# Side-chain edits to a minibinder for a fungal cyclin-dependent kinase regulatory subunit

The site on this target, an Ascomycota cyclin-dependent kinases regulatory subunit, mixes tyrosines and histidines with acidic loops and a partly polar N-terminal segment. A binder has to cover rings and aliphatic groups without leaving nearby charges and backbone amides buried and unpaired.

Target sequence: MATTAKNTAALVSSPPSRKNARSVRSLTDAERARLEEFAELIHYSPRYSDDSHEYRHVMLPKQMLKVIPKEYFDGDTGTLKILYEEEWRGLGITQSLGWEHYETHVPEPWILLFRRSK

Starting 74-residue binder: MKEYEIEIENEKYILVADVDRSITSFEVYPVKIYDLNGNLVKEREALISVRKGELPLYLPFGGGKVYYFRLPLQ

Here is the predicted structure of the unmutated complex.
């Protein structure tokens, strides 16, 4: 028995900002101390894959966004920029080597999208 | 097992998944993607969660891109 569900949301993840290559913005000791409070609240999705990449989502507690440096946000969209490895590790995200933050998730800006080549 | 009509890059497909509605966080489910003629086009792992009134679903379709859908839970 076939059931056809209505579906109106087909979203493509927003493209990463490619405006300018930027240098790593390292956290100060004070910023690290404030962010450390949230490390145990960070949630990691299971990995999922296609023929070329593995993917994972990292979900930050919403209150954490208030203490992330303003320089980590895209002024045009209000979401996080694509972060360099040093930057997202500095937020307290722990994952093995090879993962890259590849796209912003506008509908739920506390969710970071990661991928790694297979 | 549920079927959902979806649209990717102006093409329509049928996504088929059997989601456990008791989940409270993201889980990976196998999904099958058919064209409108009933031909299987792709088999994928999708990241799915259950929220009130909707089924958030992240579908890798190739090329390093992931598509986001908010499907009706019902």
């Amino acid at each position: 028995m076939a059931t056809t569900a209505k579906n109106t949301a087909a979203l493509v993840s927003s493209p990463p900002s490619r405006k300018n290559a930027r240098s790593v913005r390292s956290l100060t000791d004070a910023e690290r101390a404030r962010l450390e409070e949230f490390a145990e609240l960070i949630h990691y999705s299971p990995r999922y894959s296609d023929d070329s990449h593995e993917y994972r989502h990292v979900m930050l507690p919403k209150q954490m966004l208030k203490v992330i440096p303003k320089e980590y946000f895209d002024g045009d969209t209000g979401t996080l920029k694509i972060l360099y490895e040093e930057e997202w590790r500095g937020l307290g995200i722990t994952q093995s080597l090879g993962w890259e933050h590849y796209e912003t998730h506008v509908p739920e800006p506390w969710i970071l999208l990661f991928r790694r080549s297979k | 097992m549920k079927e959902y009509e979806i649209e990717i890059e102006n093409e329509k497909y049928i996504l088929v998944a059997d989601v456990d509605r008791s989940i409270t966080s993201f889980e990976v489910y196998p999904v099958k993607i058919y064209d409108l003629n009933g031909n299987l086009v792709k088999e994928r792992e999708a990241l799915i969660s259950v929220r009130k009134g909707e089924l958030p679903l992240y579908l890798p379709f190739g090329g390093g891109k992931v598509y986001y859908f908010r499907l009706p839970l019902q």

All structures and outcomes here are computed predictions, and real binding may differ. Each variant is built on, and compared with, the working design, meaning the best one so far. Edits are always in the binder.

## The binder's strands 4 to 6 and the target's rings and loops

The first variant is S25G/R51K/Y68F. Binder S25 grazes target H43, R51 forms a salt bridge with target E108, and Y68 rests on target H105 and P107. It scores about level with the starting design, which is retained. G25 has no steady contact, K51 preserves the bridge, and F68 meets target L11 and H105. Keeping the charge and the ring may be enough here.

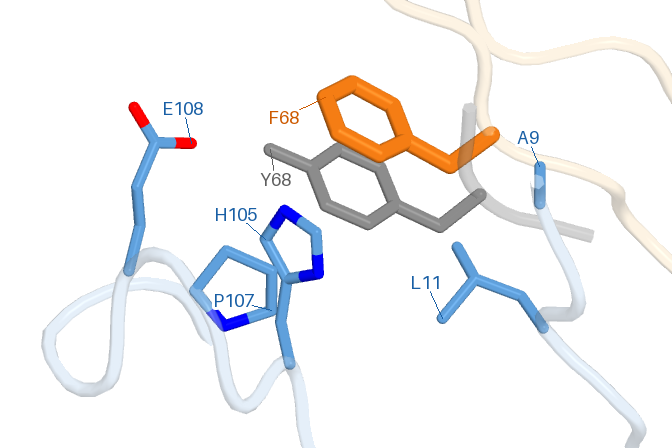
Y68F near target L11, H105 and P107, with the old side chain gray, the new one orange and target residues blue. Dashes in these pictures mark polar contacts in a single prediction; the discussion ignores those that don't recur across predictions.

In E45D/R70I, binder E45 starts out hydrogen-bonded to target S49, while R70 only brushes target N7 and P107. The score is essentially unchanged, and neither edit is kept. The shorter D45 loses its hydrogen bonds, whereas I70 gains backbone pairing with target K6, so a loss and a gain may cancel.

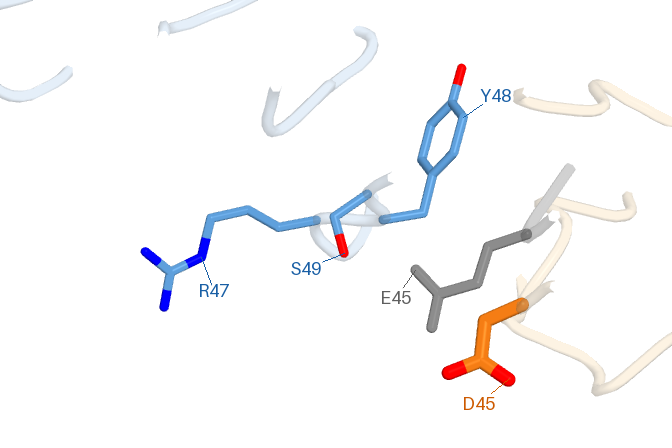
E45D beside target R47, Y48 and S49.

S49R replaces a strand 4 serine that has no steady contact with the target. This variant scores above the starting design and becomes the working design. R49 forms a salt bridge with target E108, and binder F26 now touches target S45. The long, positive side chain probably helps by reaching an acid that serine cannot.

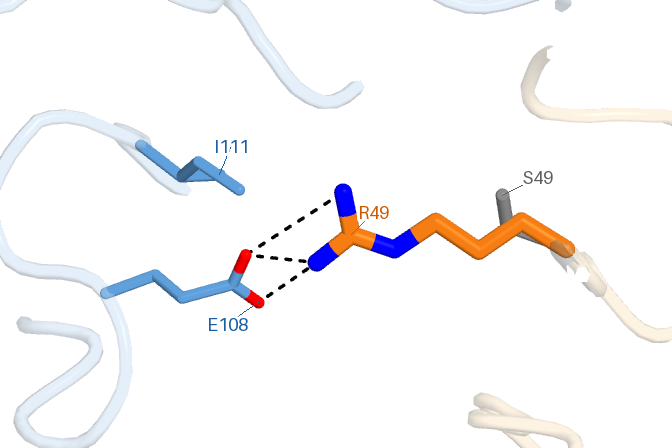
S49R with target E108 and I111.

I6V/Y68W alters binder I6, which skims target N7, and Y68, which now pairs with the backbone of target A10 and contacts A10, H105 and P107. It scores below the working design. V6 only grazes target A5, and W68 keeps target H105 and P107 but loses A10. The larger indole may disturb the strand pairing, although the valine could also contribute.

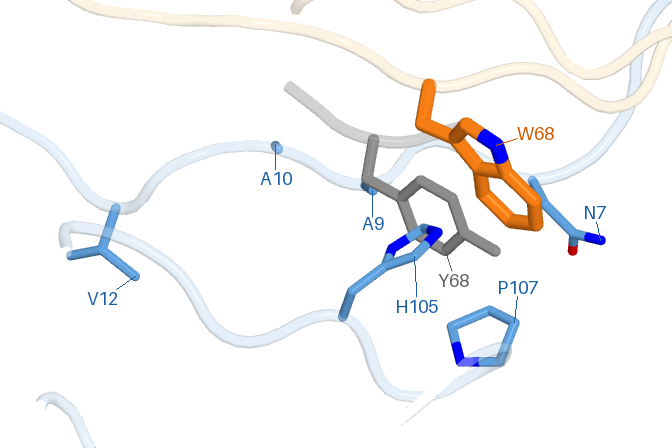
Y68W among target A10, V12, H105 and P107.

Y58F/Y68W/F69H changes a set of binder aromatics. Y58 lies against target Y48, H57 and H105 and hydrogen-bonds to H105, Y68 sits as before, and F69 covers target A9. The result falls below the working design. F58 and W68 both reach target L11, but H69 has no steady partner, and the A10 pairing and binder R49's salt bridge disappear. Tryptophan again accompanies loss of that pairing, though no edit is isolated.

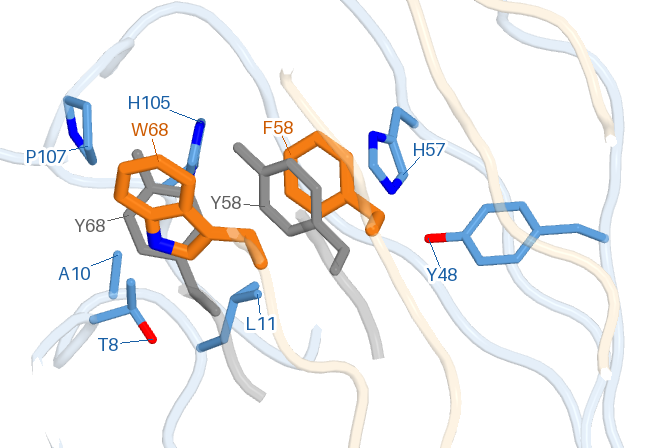
Y58F and Y68W with target A10, L11, Y48, H57 and H105.

K12R/Y58F/L59F combines removal of the same Y58 hydroxyl with edits at binder K12 and L59, neither in steady contact with the target. It scores above the working design, and all three edits are carried forward. F58 nestles among target V12, Y48, H57 and H105, while R12 and F59 remain out of contact. Binder E7 and G63 gain hydrogen bonds to target T8 and D51, respectively. A plain phenyl ring may suit this cluster, but Y58F also appears in the previous variant, so the accompanying edits matter.

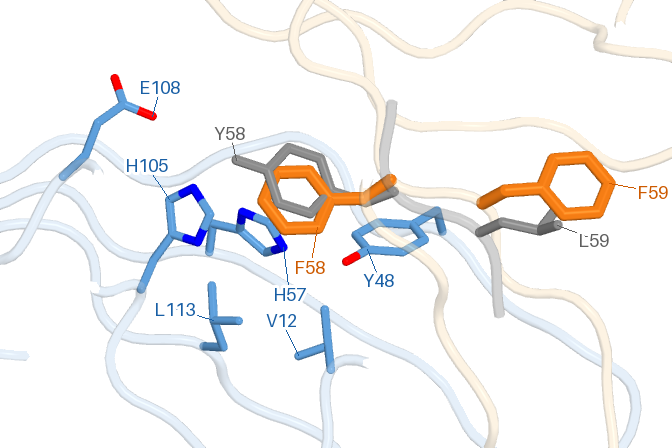
Y58F and L59F near target V12, Y48, H57 and H105.

L47S/F69N puts small polar groups in place of binder L47, which spans target S45, P46, Y48 and H57, and F69, which covers target A9. The variant scores far below the working design. The binder adopts a different pose, with S47 touching only target Y48 and N69 lacking a steady partner. Losing nonpolar surface on both strands is the likely cause.

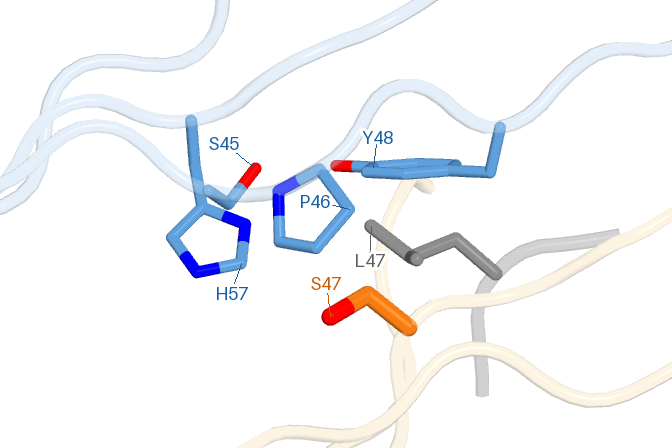
L47S facing target S45, P46, Y48 and H57.

## The binder's strand 1 and the target's N-terminal segment

Before E5I/R51Y/L71A, binder E5 grazes target N7, R51 bridges to target E108, and L71 leans on target N7. The edited design lands far below the working design. I5 reaches target A2 and T3 and bonds to N7 through its backbone. Y51 touches target E108 and W110 but cannot form a salt bridge, and A71 loses contact. The new contacts apparently do not repay the lost charge and leucine.

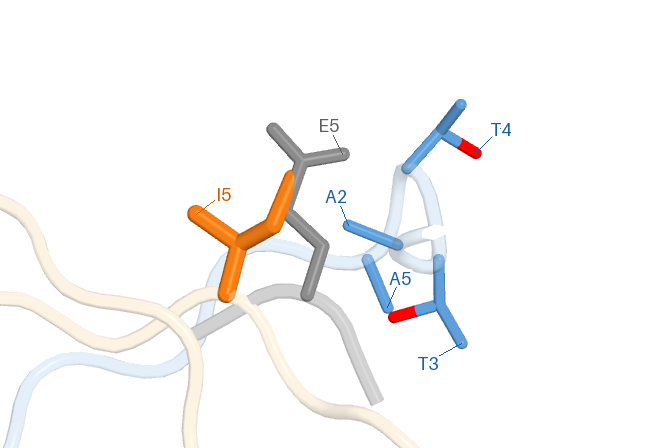
E5I alongside target A2, T3, T4 and A5.

M1P/K2E edits the binder's first two residues, neither of which steadily touches the target. It scores above the working design and replaces it. P1 and E2 make no steady contacts either, so the interface contacts do not explain the gain.

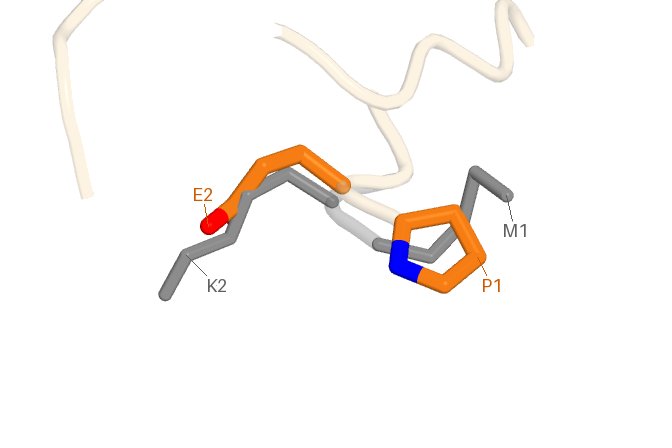
M1P and K2E, with no target residue close enough to be drawn.

I6Q/R12Y/R44E involves binder I6, resting on target N7, R12, with no steady partner, and R44, lying against target D50. Its score is far below that of the working design. The model cannot place this variant reliably, so no new contacts can be assigned. Glutamate beside target D50 could be repelled, and glutamine could destabilize strand 1.

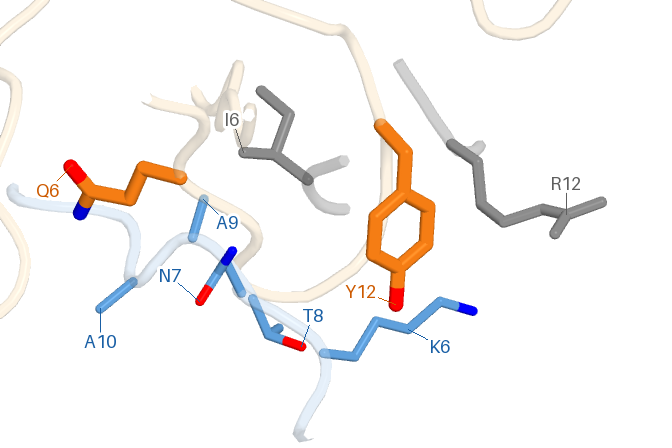
I6Q and R12Y overlaid on the working design's pose, near target K6, N7, T8 and A9.

Next comes E7R/R70K. Binder E7 forms a salt bridge with target K6, a hydrogen bond with T8 and backbone pairs with N7 and A9, while R70 just brushes target N7. This pair also scores far below the working design. No dependable pose emerges. Since position 70 earlier accepts isoleucine, the likelier cause is the charge reversal beside target K6.

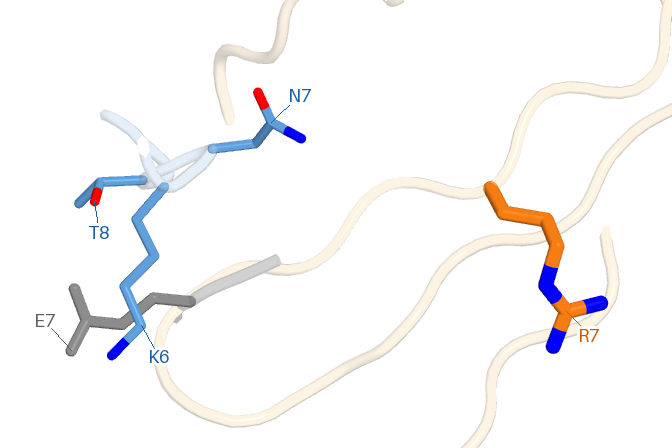
E7R overlaid on the working design's pose, with target K6, N7 and T8.

## The binder's sheet across target Y48, Y55 and A9 to V12

V28P acts on a strand 3 valine that lightly touches target P46, R47 and Y48. The single edit drops the score far below the working design. P28 contacts target P46, but binder L47 loses target S45 and binder Y68 stops resting on target A10. Proline lacks an amide hydrogen and restricts the backbone, so it may distort the sheet that positions these residues.

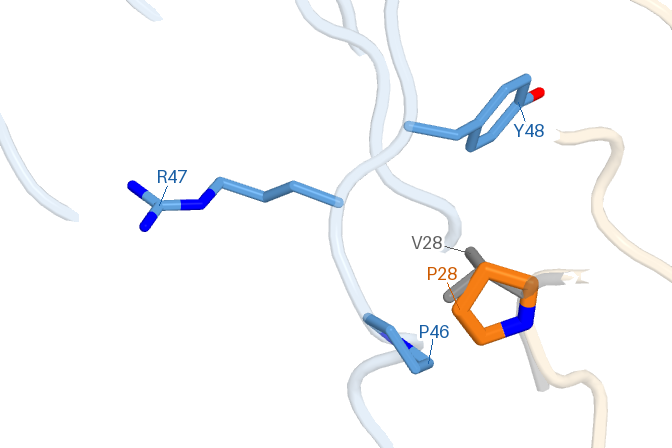
V28P next to target P46, R47 and Y48.

In E27P/Y67W/F69Q, the outgoing binder residues are E27, which skims target P46, Y67, on target A9 and L11, and F69, on target T8 and A9. The variant scores far below the working design. Its placement is too uncertain to give contacts. Another strand proline, a bulkier ring and a polar replacement for F69 are all plausible liabilities.

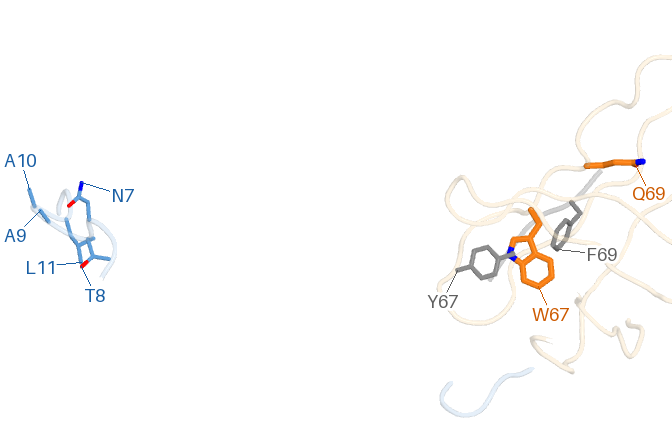
Y67W and F69Q along target T8, A9, A10 and L11.

P60K/Y67L/R70D replaces binder P60, seated against target Y48, S49 and Y55, together with Y67 on target A9 and L11 and R70 at the edge of target N7. Far below the working design is where it scores. The model settles on no reliable arrangement. A long, charged lysine may fit poorly against the tyrosines, though the other edits cannot be excluded.

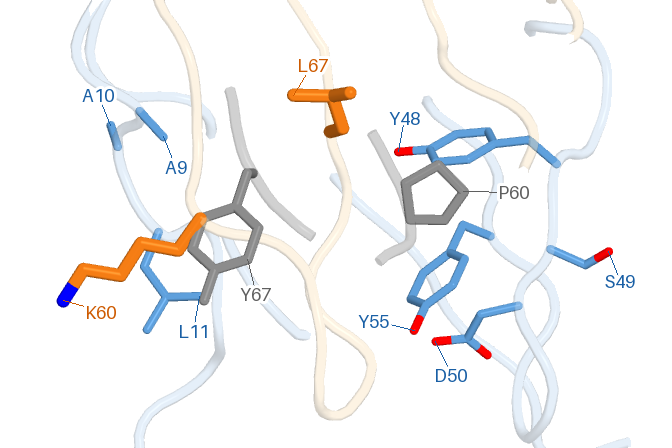
P60K and Y67L overlaid on the working design's pose, near target A9, L11, Y48 and Y55.

E5F/P60H changes that same proline and binder E5, whose backbone hydrogen-bonds to target N7. This combination scores far below the working design. Again the pose is unresolved. Both replacements of P60 suggest that its compact ring suits target Y48 and Y55, but neither is tested alone.

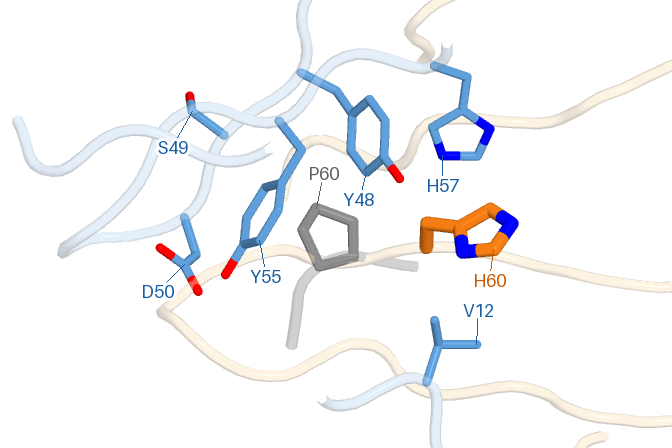
P60H overlaid on the working design's pose, among target Y48, S49, D50 and Y55.

V66A/Y68G trims strand 6. Binder V66 pairs with the backbone of target V12 and contacts V12 and Y55, while Y68 pairs with target A10 and contacts A10 and H105. The score falls far below the working design. The pose shifts: A66 touches target Y48 and bonds to Y102 through its backbone, G68 has no steady contact, and strand 1 loses hydrogen bonds. Alanine and glycine favor strands less and cover less surface, which probably undermines the pairing.

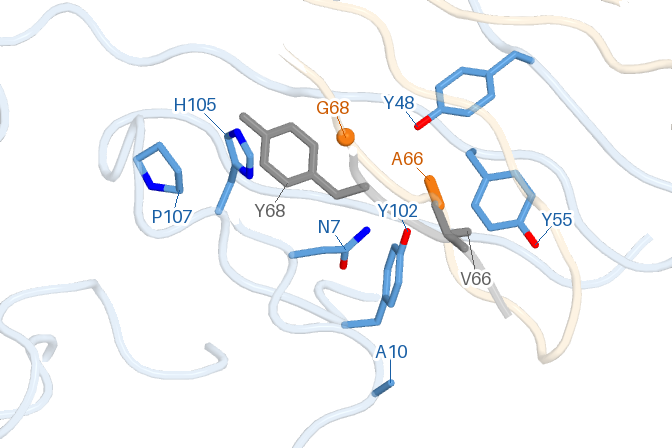
V66A and Y68G with target A10, Y48, Y55, Y102 and H105.

With F26S/F58V/G62T, the affected binder contacts are F26 on target M59 and I111, F58 among target V12, Y48, H57 and H105, and G62 just touching target D50 and D51. The variant comes in far below the working design. S26 only grazes target P46, V58 retains just target H57, and T62 has no steady partner. The smaller replacements at 26 and 58 likely leave both patches underfilled.

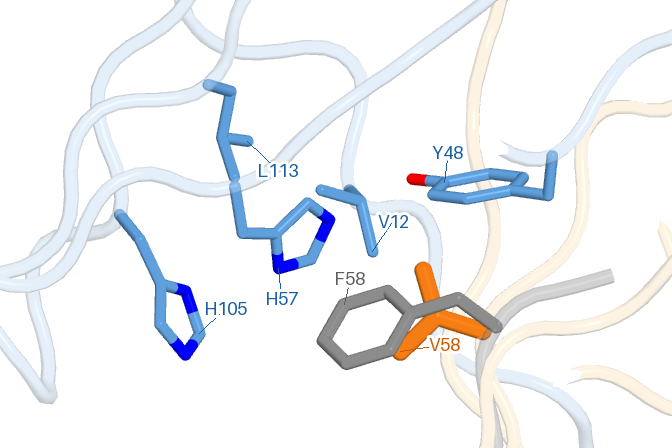
F58V facing target V12, Y48, H57 and H105.

## The target's acidic loops and the binder's strand 6

R49K/G62Q edits binder R49, salt-bridged to target E108, and G62, at the fringe of target D50 and D51. It scores far below the working design. K49 makes no steady contact, Q62 grazes target D50, and binder E7 loses hydrogen bonds to the target's N-terminal segment. Arginine's reach and broad guanidinium group may matter beyond its charge, although replacing the flexible glycine could be equally responsible.

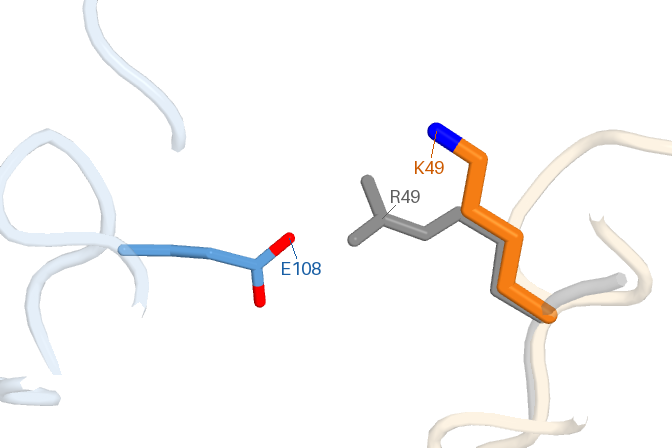
R49K with target E108.

G63N/K65I/Y68N alters binder G63, backbone-bonded to target D51, K65, lying on target L11, and Y68, paired with target A10 and touching H105. This variant scores far below the working design. N63 keeps its bond, but I65 leaves target L11 and N68 only skims target A9, A10 and H105. Hydrogen bonds from strand 1 also vanish, suggesting that strand 6 helps hold the target's N-terminal segment in place.

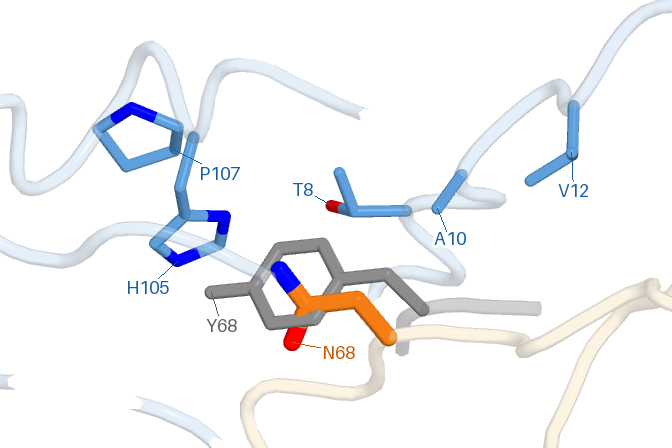
Y68N near target T8, A10, V12 and H105.

## The complete interface

The best design carries M1P/K2E/K12R/S49R/Y58F/L59F. It scores far above the starting design, and its predicted interface is confident.

Final sequence: PEEYEIEIENERYILVADVDRSITSFEVYPVKIYDLNGNLVKEREALIRVRKGELPLFFPFGGGKVYYFRLPLQ

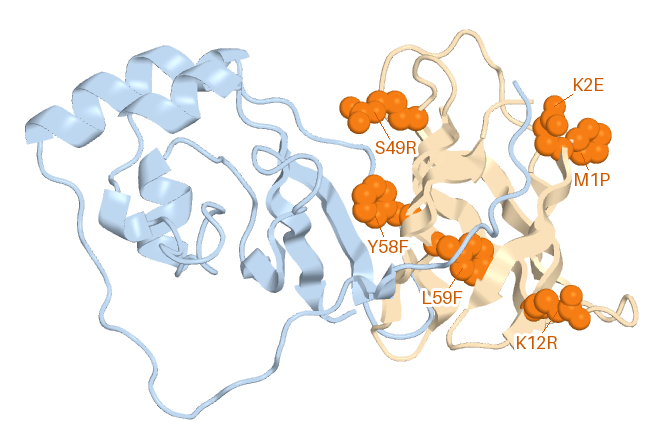
The final complex, with the target pale blue, the binder pale orange and side chains that differ from the start as orange spheres.

The predictions favor a binder that pairs with the target's N-terminal segment from both sides, through E7 on strand 1 and V66 and Y68 on strand 6. Position 7 appears to need an acid for target K6. Position 68 suits tyrosine or phenylalanine, with tryptophan, glycine and asparagine found only in lower-scoring variants. Binder Y67 and F69 cover the target's stretch from T8 to L11.

Over target Y48, Y55, H57 and H105, the model prefers leucine at binder position 47, an aromatic ring at 58 and proline at 60, with F26 covering target M59 and I111. Target E108 is best met by arginine at 49 and a positive residue at 51, and glycines at 62 to 64 lie beside the target's acidic loop.

The predictions argue against proline in strand 3, like charges facing target K6 or D50, and small or polar replacements for the large nonpolar side chains. Only S49R and V28P are tested alone, so the other preferences are inferences from combined edits.